Editing a nanobody against a Bacillota NUDIX protein

The target is a NUDIX domain-containing protein from Bacillota, possibly just one domain of it.

Target sequence: MLEKLQGRKPTLIDMESYRRSAVVIPLMETENGYEVLFEVRAIGLKHQPGEICFPGGGCDRGEMPEAAALREICEELLLSSDQVLLEAPMDIFVSPFNMVIYPYLGTLKSYEGTYSRDEVLEIFTVPLRFFMENEPGIYYNKVYTEPPENFPWDKVRGGYRYRWNTGTYPVLFYEYKDRVIWGITARIMRNTVQLMRAAGWRIE

Starting nanobody, numbered sequentially rather than by an antibody scheme: QVQLVETGGGLVQPGGSLRLSCTASGFSYKIKLMTWYRQAPGKQRELVAVIRTSDGYANYTDSVRGRFTISRDNTKNMVYLQMNSLKPEDTAVYYCNVNNGGSWGQGTQVTVSS

Co-folded model of the target and the binder:
């Protein structure tokens, strides 16, 4: 019955085939303003060892992204859940590579620089002001599709000459005291800055 | 200006040893992390070893664990890579890096051939 569909909230088509992750953009209040915390991933990790990222990880089956974000940051930084306040959901990152990331803006309370050596090699912070005052470098990768060899061209108007859509994939770069924060982490950070400005955040 | 200078590369037979050195200068901030990377012809630059300056914690990619040792000299702002039991697969240009930064030196060539 159509009544069972009423009031539903839409999701993304093929969501179960996507790798789902959640991250926290962690803010730390200091006497000189907010600082954004970043991790350097442990060398032993399967994905992106030694790279700069936000705390976070994969969502377990049936786990809400907000719960995954909180669980992962507490595990990685050795925090209790009452030390992390998830202030707001940020915009969802959807990649052309079957990946979805749910970012959350959060604040840390009484953080003493702890972290799990199994998952984190190092932490560092960057003033939020830096991201508010500096635009990232932006470079565009081309995105296109390549049909398989057994593609049924006889079922497509125009046949093998069909003009597939193409796109671009922005790759952003922030440089702070020679640290290079780039890629998806930089895109999430820039989008967060844009949302904070739209909400009336001021660096003064 | 940040400068990174790598030295100590050379030609060595399989099973041999080399010690690489890196001098970092021109930093106006604390160096918290020092790393070695390598790049073989036609391949991406890959992480090899890392050392955290605060406590000397070191770690390695699996392919070099047990054969390579990273160390540093706190007084000279230098990092070393002792490379033992070298294999042809270790042939690459070796680079050091600090704080995941965008500055790179020219690197030092290591060639392991019979």
């Amino acid at each position: 019955m159509l009544e069972k569909l009423q009031g539903r909230k839409p999701t993304l088509i093929d969501m179960e085939s996507y790798r789902r992750s959640a991250v926290v953009i962690p803010l730390m209040e200091t006497e000189n303003g907010y600082e954004v915390l970043f991790e350097v991933r442990a060398i032993g990790l399967k994905h992106q060892p030694g790279e700069i990222c936000f705390p976070g990880g994969g969502c377990d089956r049936g786990e809400m992204p907000e719960a995954a974000a909180l669980r992962e940051i507490c595990e990685e930084l050795l925090l209790s859940s009452d030390q992390v306040l998830l202030e707001a959901p940020m915009d969802i990152f959807v990649s052309p590579f079957n990946m979805v990331i749910y970012p959350y803006l959060g604040t840390l309370k009484s953080y003493e620089g702890t972290y799990s050596r199994d998952e984190v090699l190092e932490i560092f912070t960057v003033p939020l002001r830096f991201f508010m005052e500096n635009e990232p470098g932006i470079y565009y990768n081309k995105v296109y599709t390549e049909p398989p060899e057994n593609f049924p061209w006889d079922k497509v108007r125009g046949g093998y000459r069909y003009r597939w859509n193409t796109g671009t994939y922005p790759v952003l770069f922030y440089e702070y005291k020679d640290r290079v924060i780039w890629g998806i982490t930089a895109r999430i950070m820039r989008n967060t800055v844009q949302l904070m400005r739209a909400a009336g955040w001021r660096i003064e | 200006q940040v400068q990174l200078v790598e030295t100590g590369g050379g030609l060595v037979q399989p099973g041999g040893s080399l010690r690489l050195s890196c001098t970092a200068s021109g930093f106006s901030y604390k160096i918290k992390l020092m790393t070695w990377y390598r790049q073989a012809p036609g391949k991406q630059r890959e992480l090899v070893a890392v050392i955290r300056t605060s406590d000397g914690y070191a770690n390695y990619t699996d392919s070099v664990r047990g054969r390579f040792t990273i160390s540093r000299d706190n007084t000279k702002n230098m990092v070393y890579l002792q490379m033992n039991s070298l294999k042809p697969e270790d042939t690459a240009v070796y680079y050091c890096n600090v704080n995941n930064g965008g500055s790179w030196g020219q690197g030092t060539q290591v060639t392991v051939s019979s």

All structures and outcomes here come from computer prediction, not from experiment.

The first mutant combines Y57L in the nanobody's CDR2 with S103D in CDR3, and ranks lower than the starting design. Neither sequence gets a reliable placement on the target, so there are no contacts to explain the drop. The start remains the reference, meaning the best design so far, on which each new mutant is built.

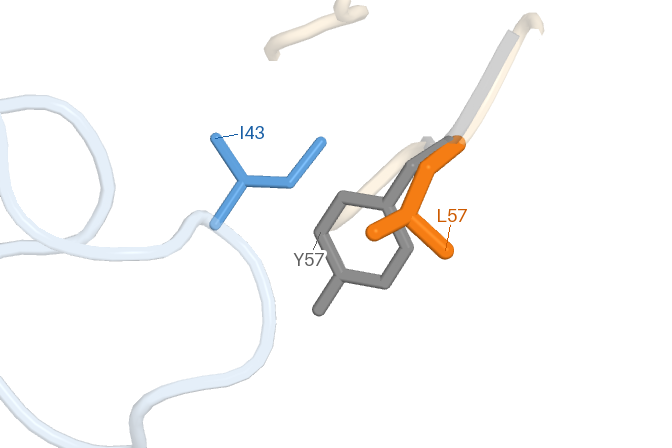
Y57L near target I43, with the old binder laid onto the new pose; close-ups show old side chains in gray, new ones in orange and target residues in blue. Dashes in these pictures mark polar contacts in a single prediction; the discussion ignores those that don't recur across predictions.

N99Q, in CDR3, is predicted to be damaging. It keeps the amide and lengthens the side chain by one carbon, but the binding mode is uncertain before and after, so the cause is unclear. N99 stays.

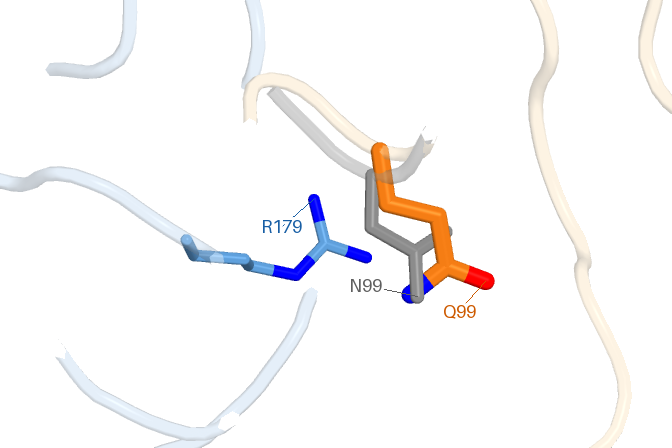
N99Q, shown with target R179.

N100D with S103T, both in CDR3, also ranks lower. One edit adds a negative charge and the other a methyl group. The model still cannot place the nanobody with confidence, and neither edit is kept.

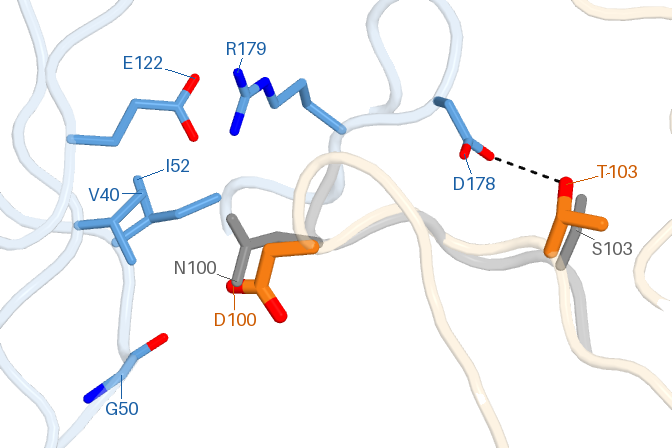
N100D and S103T, with target V40, G50, I52, E122, D178 and R179.

Pairing R52K with S54G in CDR2 is predicted to be advantageous. A credible pose now appears, in which K52 hydrogen-bonds to target Y115 and to the backbone of target L121. G54 makes no consistent contact, although glycine could help by letting the loop bend differently. The credit cannot be divided, and both edits enter the new reference.

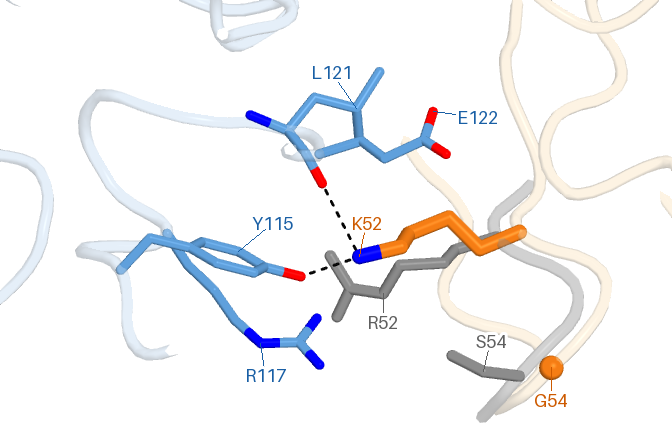
R52K and S54G, with target Y115, R117, L121 and E122.

With N100F in CDR3, the design ranks far lower. In the reference, N100 hydrogen-bonds to the backbone of target G50, packs against target I52 and makes a main-chain hydrogen bond with target V180. Phenylalanine has no polar group to replace the amide, and in this background the pose becomes unreliable. The edit is dropped.

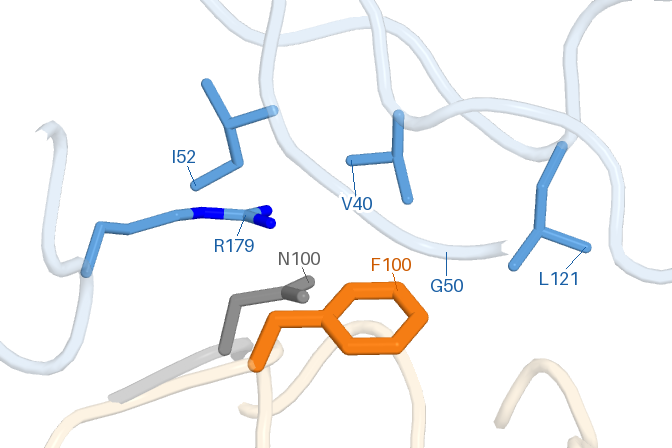
N100F, with target V40, G50, I52, L121 and R179.

N100T, at the same position, ranks higher and becomes the reference. Threonine still rests against target I52 but gives up the bond to target G50, so that bond is evidently dispensable. Elsewhere, binder L33 gains packing on target E122, and binder K52 comes close to the like-charged target R117. Binder Y57 loses its packing on target L121, and binder G101 its main-chain bond to target D178. This mixed exchange does not clearly explain the gain.

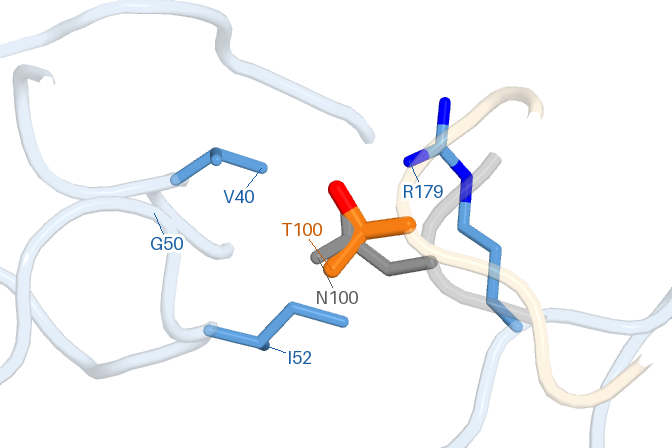
N100T, with target V40, G50, I52 and R179.

K52L in CDR2 is predicted to be advantageous, and is carried forward. The lysine hydrogen-bonded to target Y115 and the L121 backbone, but also held a positive charge beside target R117. Leucine only brushes these residues and target E122, so relief from repulsion may outweigh the lost bonds. In CDR1, K32 now packs against target E122 in place of L33 and forms a salt bridge with it, though it also sits near the positive target R179.

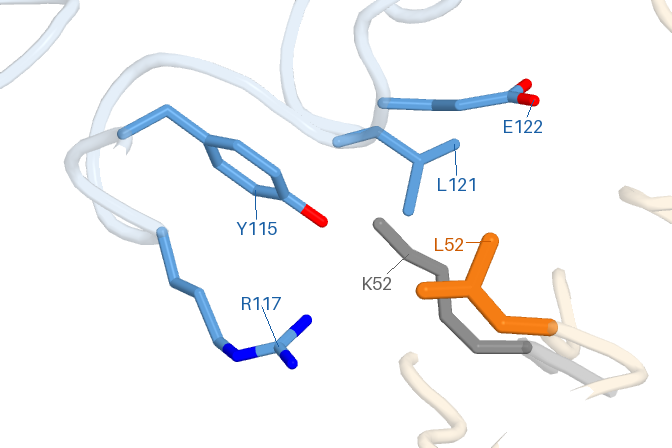
K52L, with target Y115, R117, L121 and E122.

The mutant carrying K32R in CDR1 and Y57F in CDR2 ranks far lower. In the reference, K32 pairs with target E122, while Y57 lies against target R117 and L121. Both edits look conservative, yet no dependable pose remains. This mutant alone cannot say which is responsible, and it is discarded.

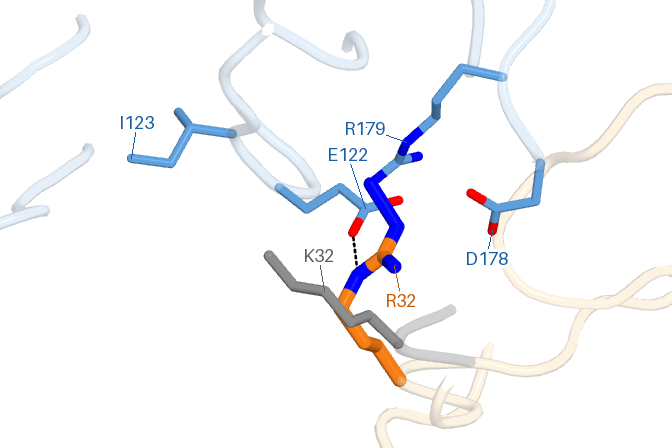
K32R, with target E122, I123, D178 and R179.

V98F plus G101I in CDR3 is predicted to be severely damaging. V98 only grazes target D178, and G101 lightly touches target D178, R179 and V180. With both enlarged, the nanobody has no convincing placement. Crowding or the loss of glycine's flexibility could be the cause, and neither edit is retained.

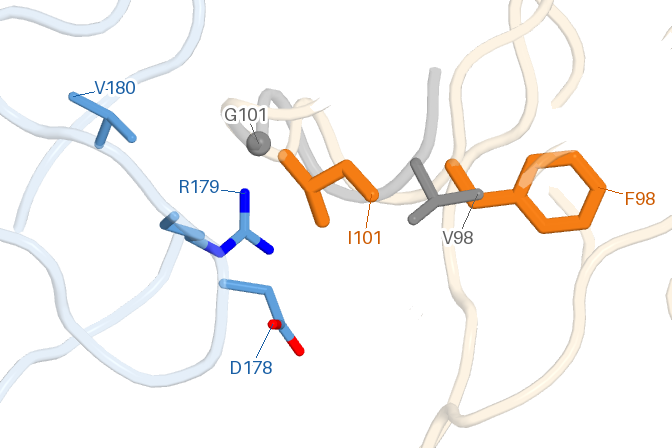
G101I and V98F, with target D178, R179 and V180.

K32R on its own ranks far lower. Arginine keeps the charge that pairs K32 with target E122, but the pose becomes uncertain anyway. Its longer, broader side chain may not be accommodated with the rest of the interface as it stands. The reference keeps its lysine.

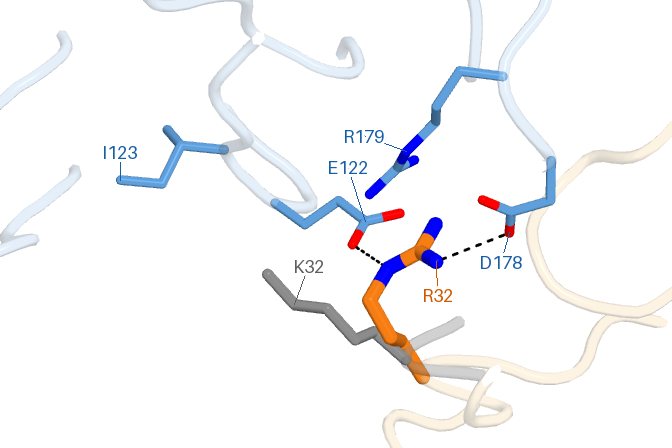
K32R, with target E122, I123, D178 and R179.

T100F is predicted to be strongly damaging to this reference. T100 packs against target I52 and makes a main-chain hydrogen bond with target V180. With the ring in its place, the model cannot settle on a binding mode, as happened with N100F. The reference is unchanged.

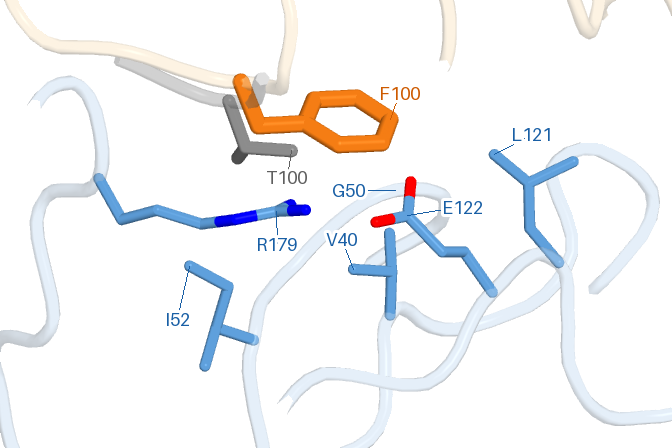
T100F, with target V40, G50, I52, L121, E122 and R179.

Y57F alone ranks far lower and is rejected. The tyrosine lies against both target R117 and L121, whereas phenylalanine keeps only R117. Over in CDR1, Y29 also loses a hydrogen bond to the backbone of target K177. The edit removes just a hydroxyl, so that group may help seat the ring, although no hydrogen bond from it to the target is seen.

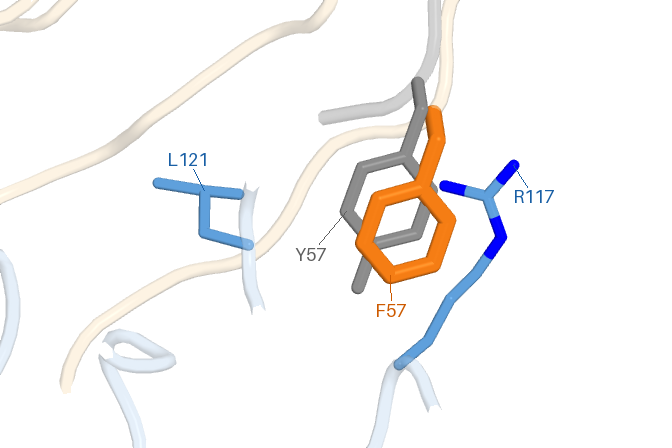
Y57F, with target R117 and L121.

Together, K32R and T100F are predicted to be advantageous, and give a new reference. Where K32 had a salt bridge with target E122 only, R32 bridges both E122 and D178. It also packs against target R179, despite their shared charge. F100 trades threonine's contacts with target I52 and V180 for packing on target V40, G50 and L121, a largely nonpolar patch that suits an aromatic ring.

Nearby, binder L52 now packs on target L121, and binder N99 hydrogen-bonds to target D178 instead of making its backbone bond to R179. Binder L33 and T61 lose their packing on target L121 and I43, respectively. Each edit ranked far lower alone in the same background, so the gain belongs to the pair. A plausible reading is that CDR1 and CDR3 shift together into an arrangement that neither edit supports by itself.

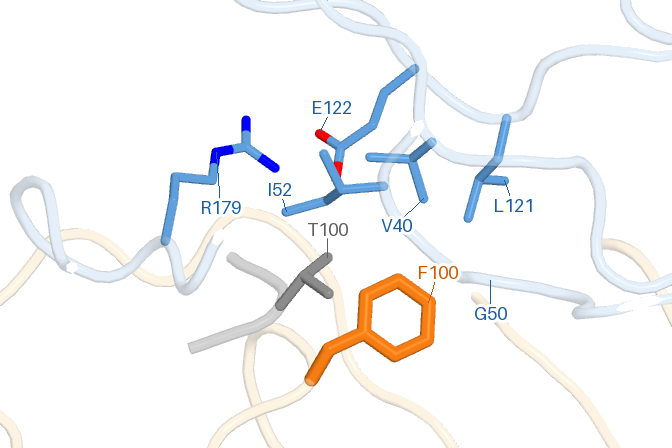
T100F, with target V40, G50, I52, L121, E122 and R179.

Y57L, now made without a partner edit, ranks far lower. Y57 covers target R117 and L121, and with leucine there the pose is no longer trustworthy. A flat ring can lie along an arginine in a way that a branched aliphatic side chain cannot. Since phenylalanine also fell short, both ring and hydroxyl seem to matter, and the tyrosine stays.

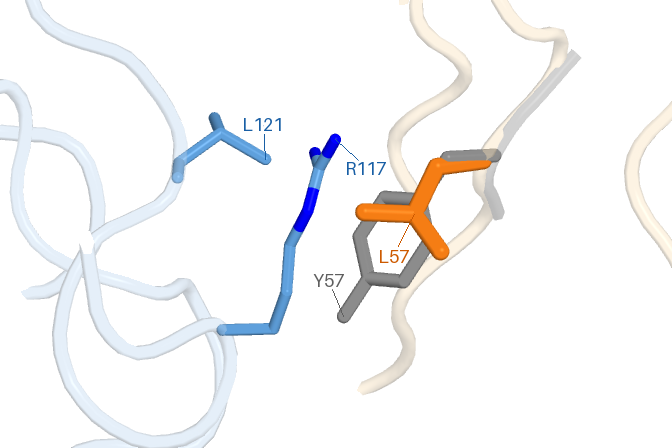
Y57L, with target R117 and L121.

For Y29K with L33I, both in CDR1, the predicted effect is heavily damaging. K29 keeps the tyrosine's packing on target D178 and adds a hydrogen bond to the backbone of target K177. I33 packs on target E122, where L33 only skimmed E122 and L121. The visible cost is the hydrogen bond from binder N99 to target D178, which may contribute but hardly explains so large a drop. Both edits are left out.

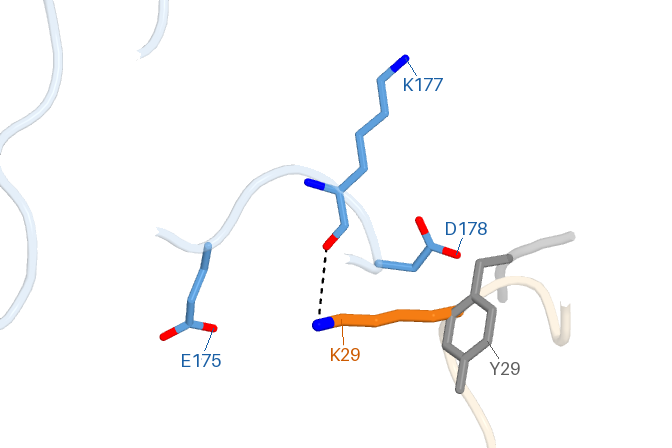
Y29K, with target E175, K177 and D178.

L52F in CDR2 ranks far lower and is not adopted. L52 packs on target L121, but the mutant docks differently, with F52 against target E66, L86, E87, A88, P89 and Y104. The ring may be too bulky for the original site, and its new contacts belong to a much less favored arrangement.

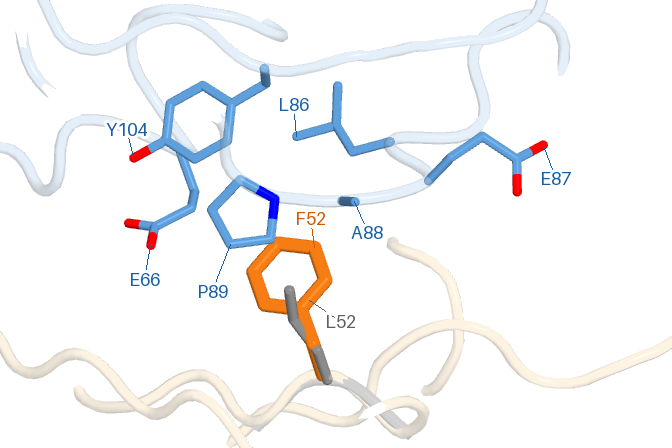
L52F, with target E66, L86, E87, A88, P89 and Y104, and the old binder laid onto the new pose.

The best design overall is the reference reached with K32R and T100F. Relative to the start it carries K32R, R52L, S54G and N100F. It ranks far higher than the start, and its predicted interface is of moderate confidence.

Final nanobody: QVQLVETGGGLVQPGGSLRLSCTASGFSYKIRLMTWYRQAPGKQRELVAVILTGDGYANYTDSVRGRFTISRDNTKNMVYLQMNSLKPEDTAVYYCNVNFGGSWGQGTQVTVSS

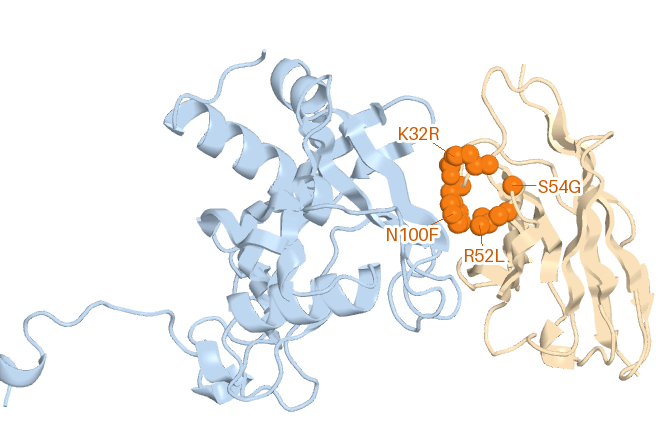
The final complex, with the target in pale blue, the binder in pale orange and side chains that differ from the start as orange spheres.

For this target, the predictions favor nonpolar packing around the strand residue L121, with charge pairing on either side. Binder F100 covers target V40, G50 and L121, while binder R32 bridges target E122 and D178, and these two are favored only as a pair. Binder Y29 and N99 add packing and a hydrogen bond at target D178. In CDR2, the preference is for a medium-sized, uncharged leucine at 52 against target L121 and a tyrosine at 57 across target R117 and L121. Binder D55 forms a salt bridge with target R117, V50 packs on target I43 and L121, and framework L47 packs on target I43 and P49, though these three positions were never varied.

The predictions disfavor a positive charge or a bulky ring at binder position 52, phenylalanine or leucine at 57, enlarging 98 and 101 together, and combining Y29K with L33I. They also warn against judging positions 32 and 100 one at a time, since arginine and phenylalanine there are each predicted to be damaging without the other.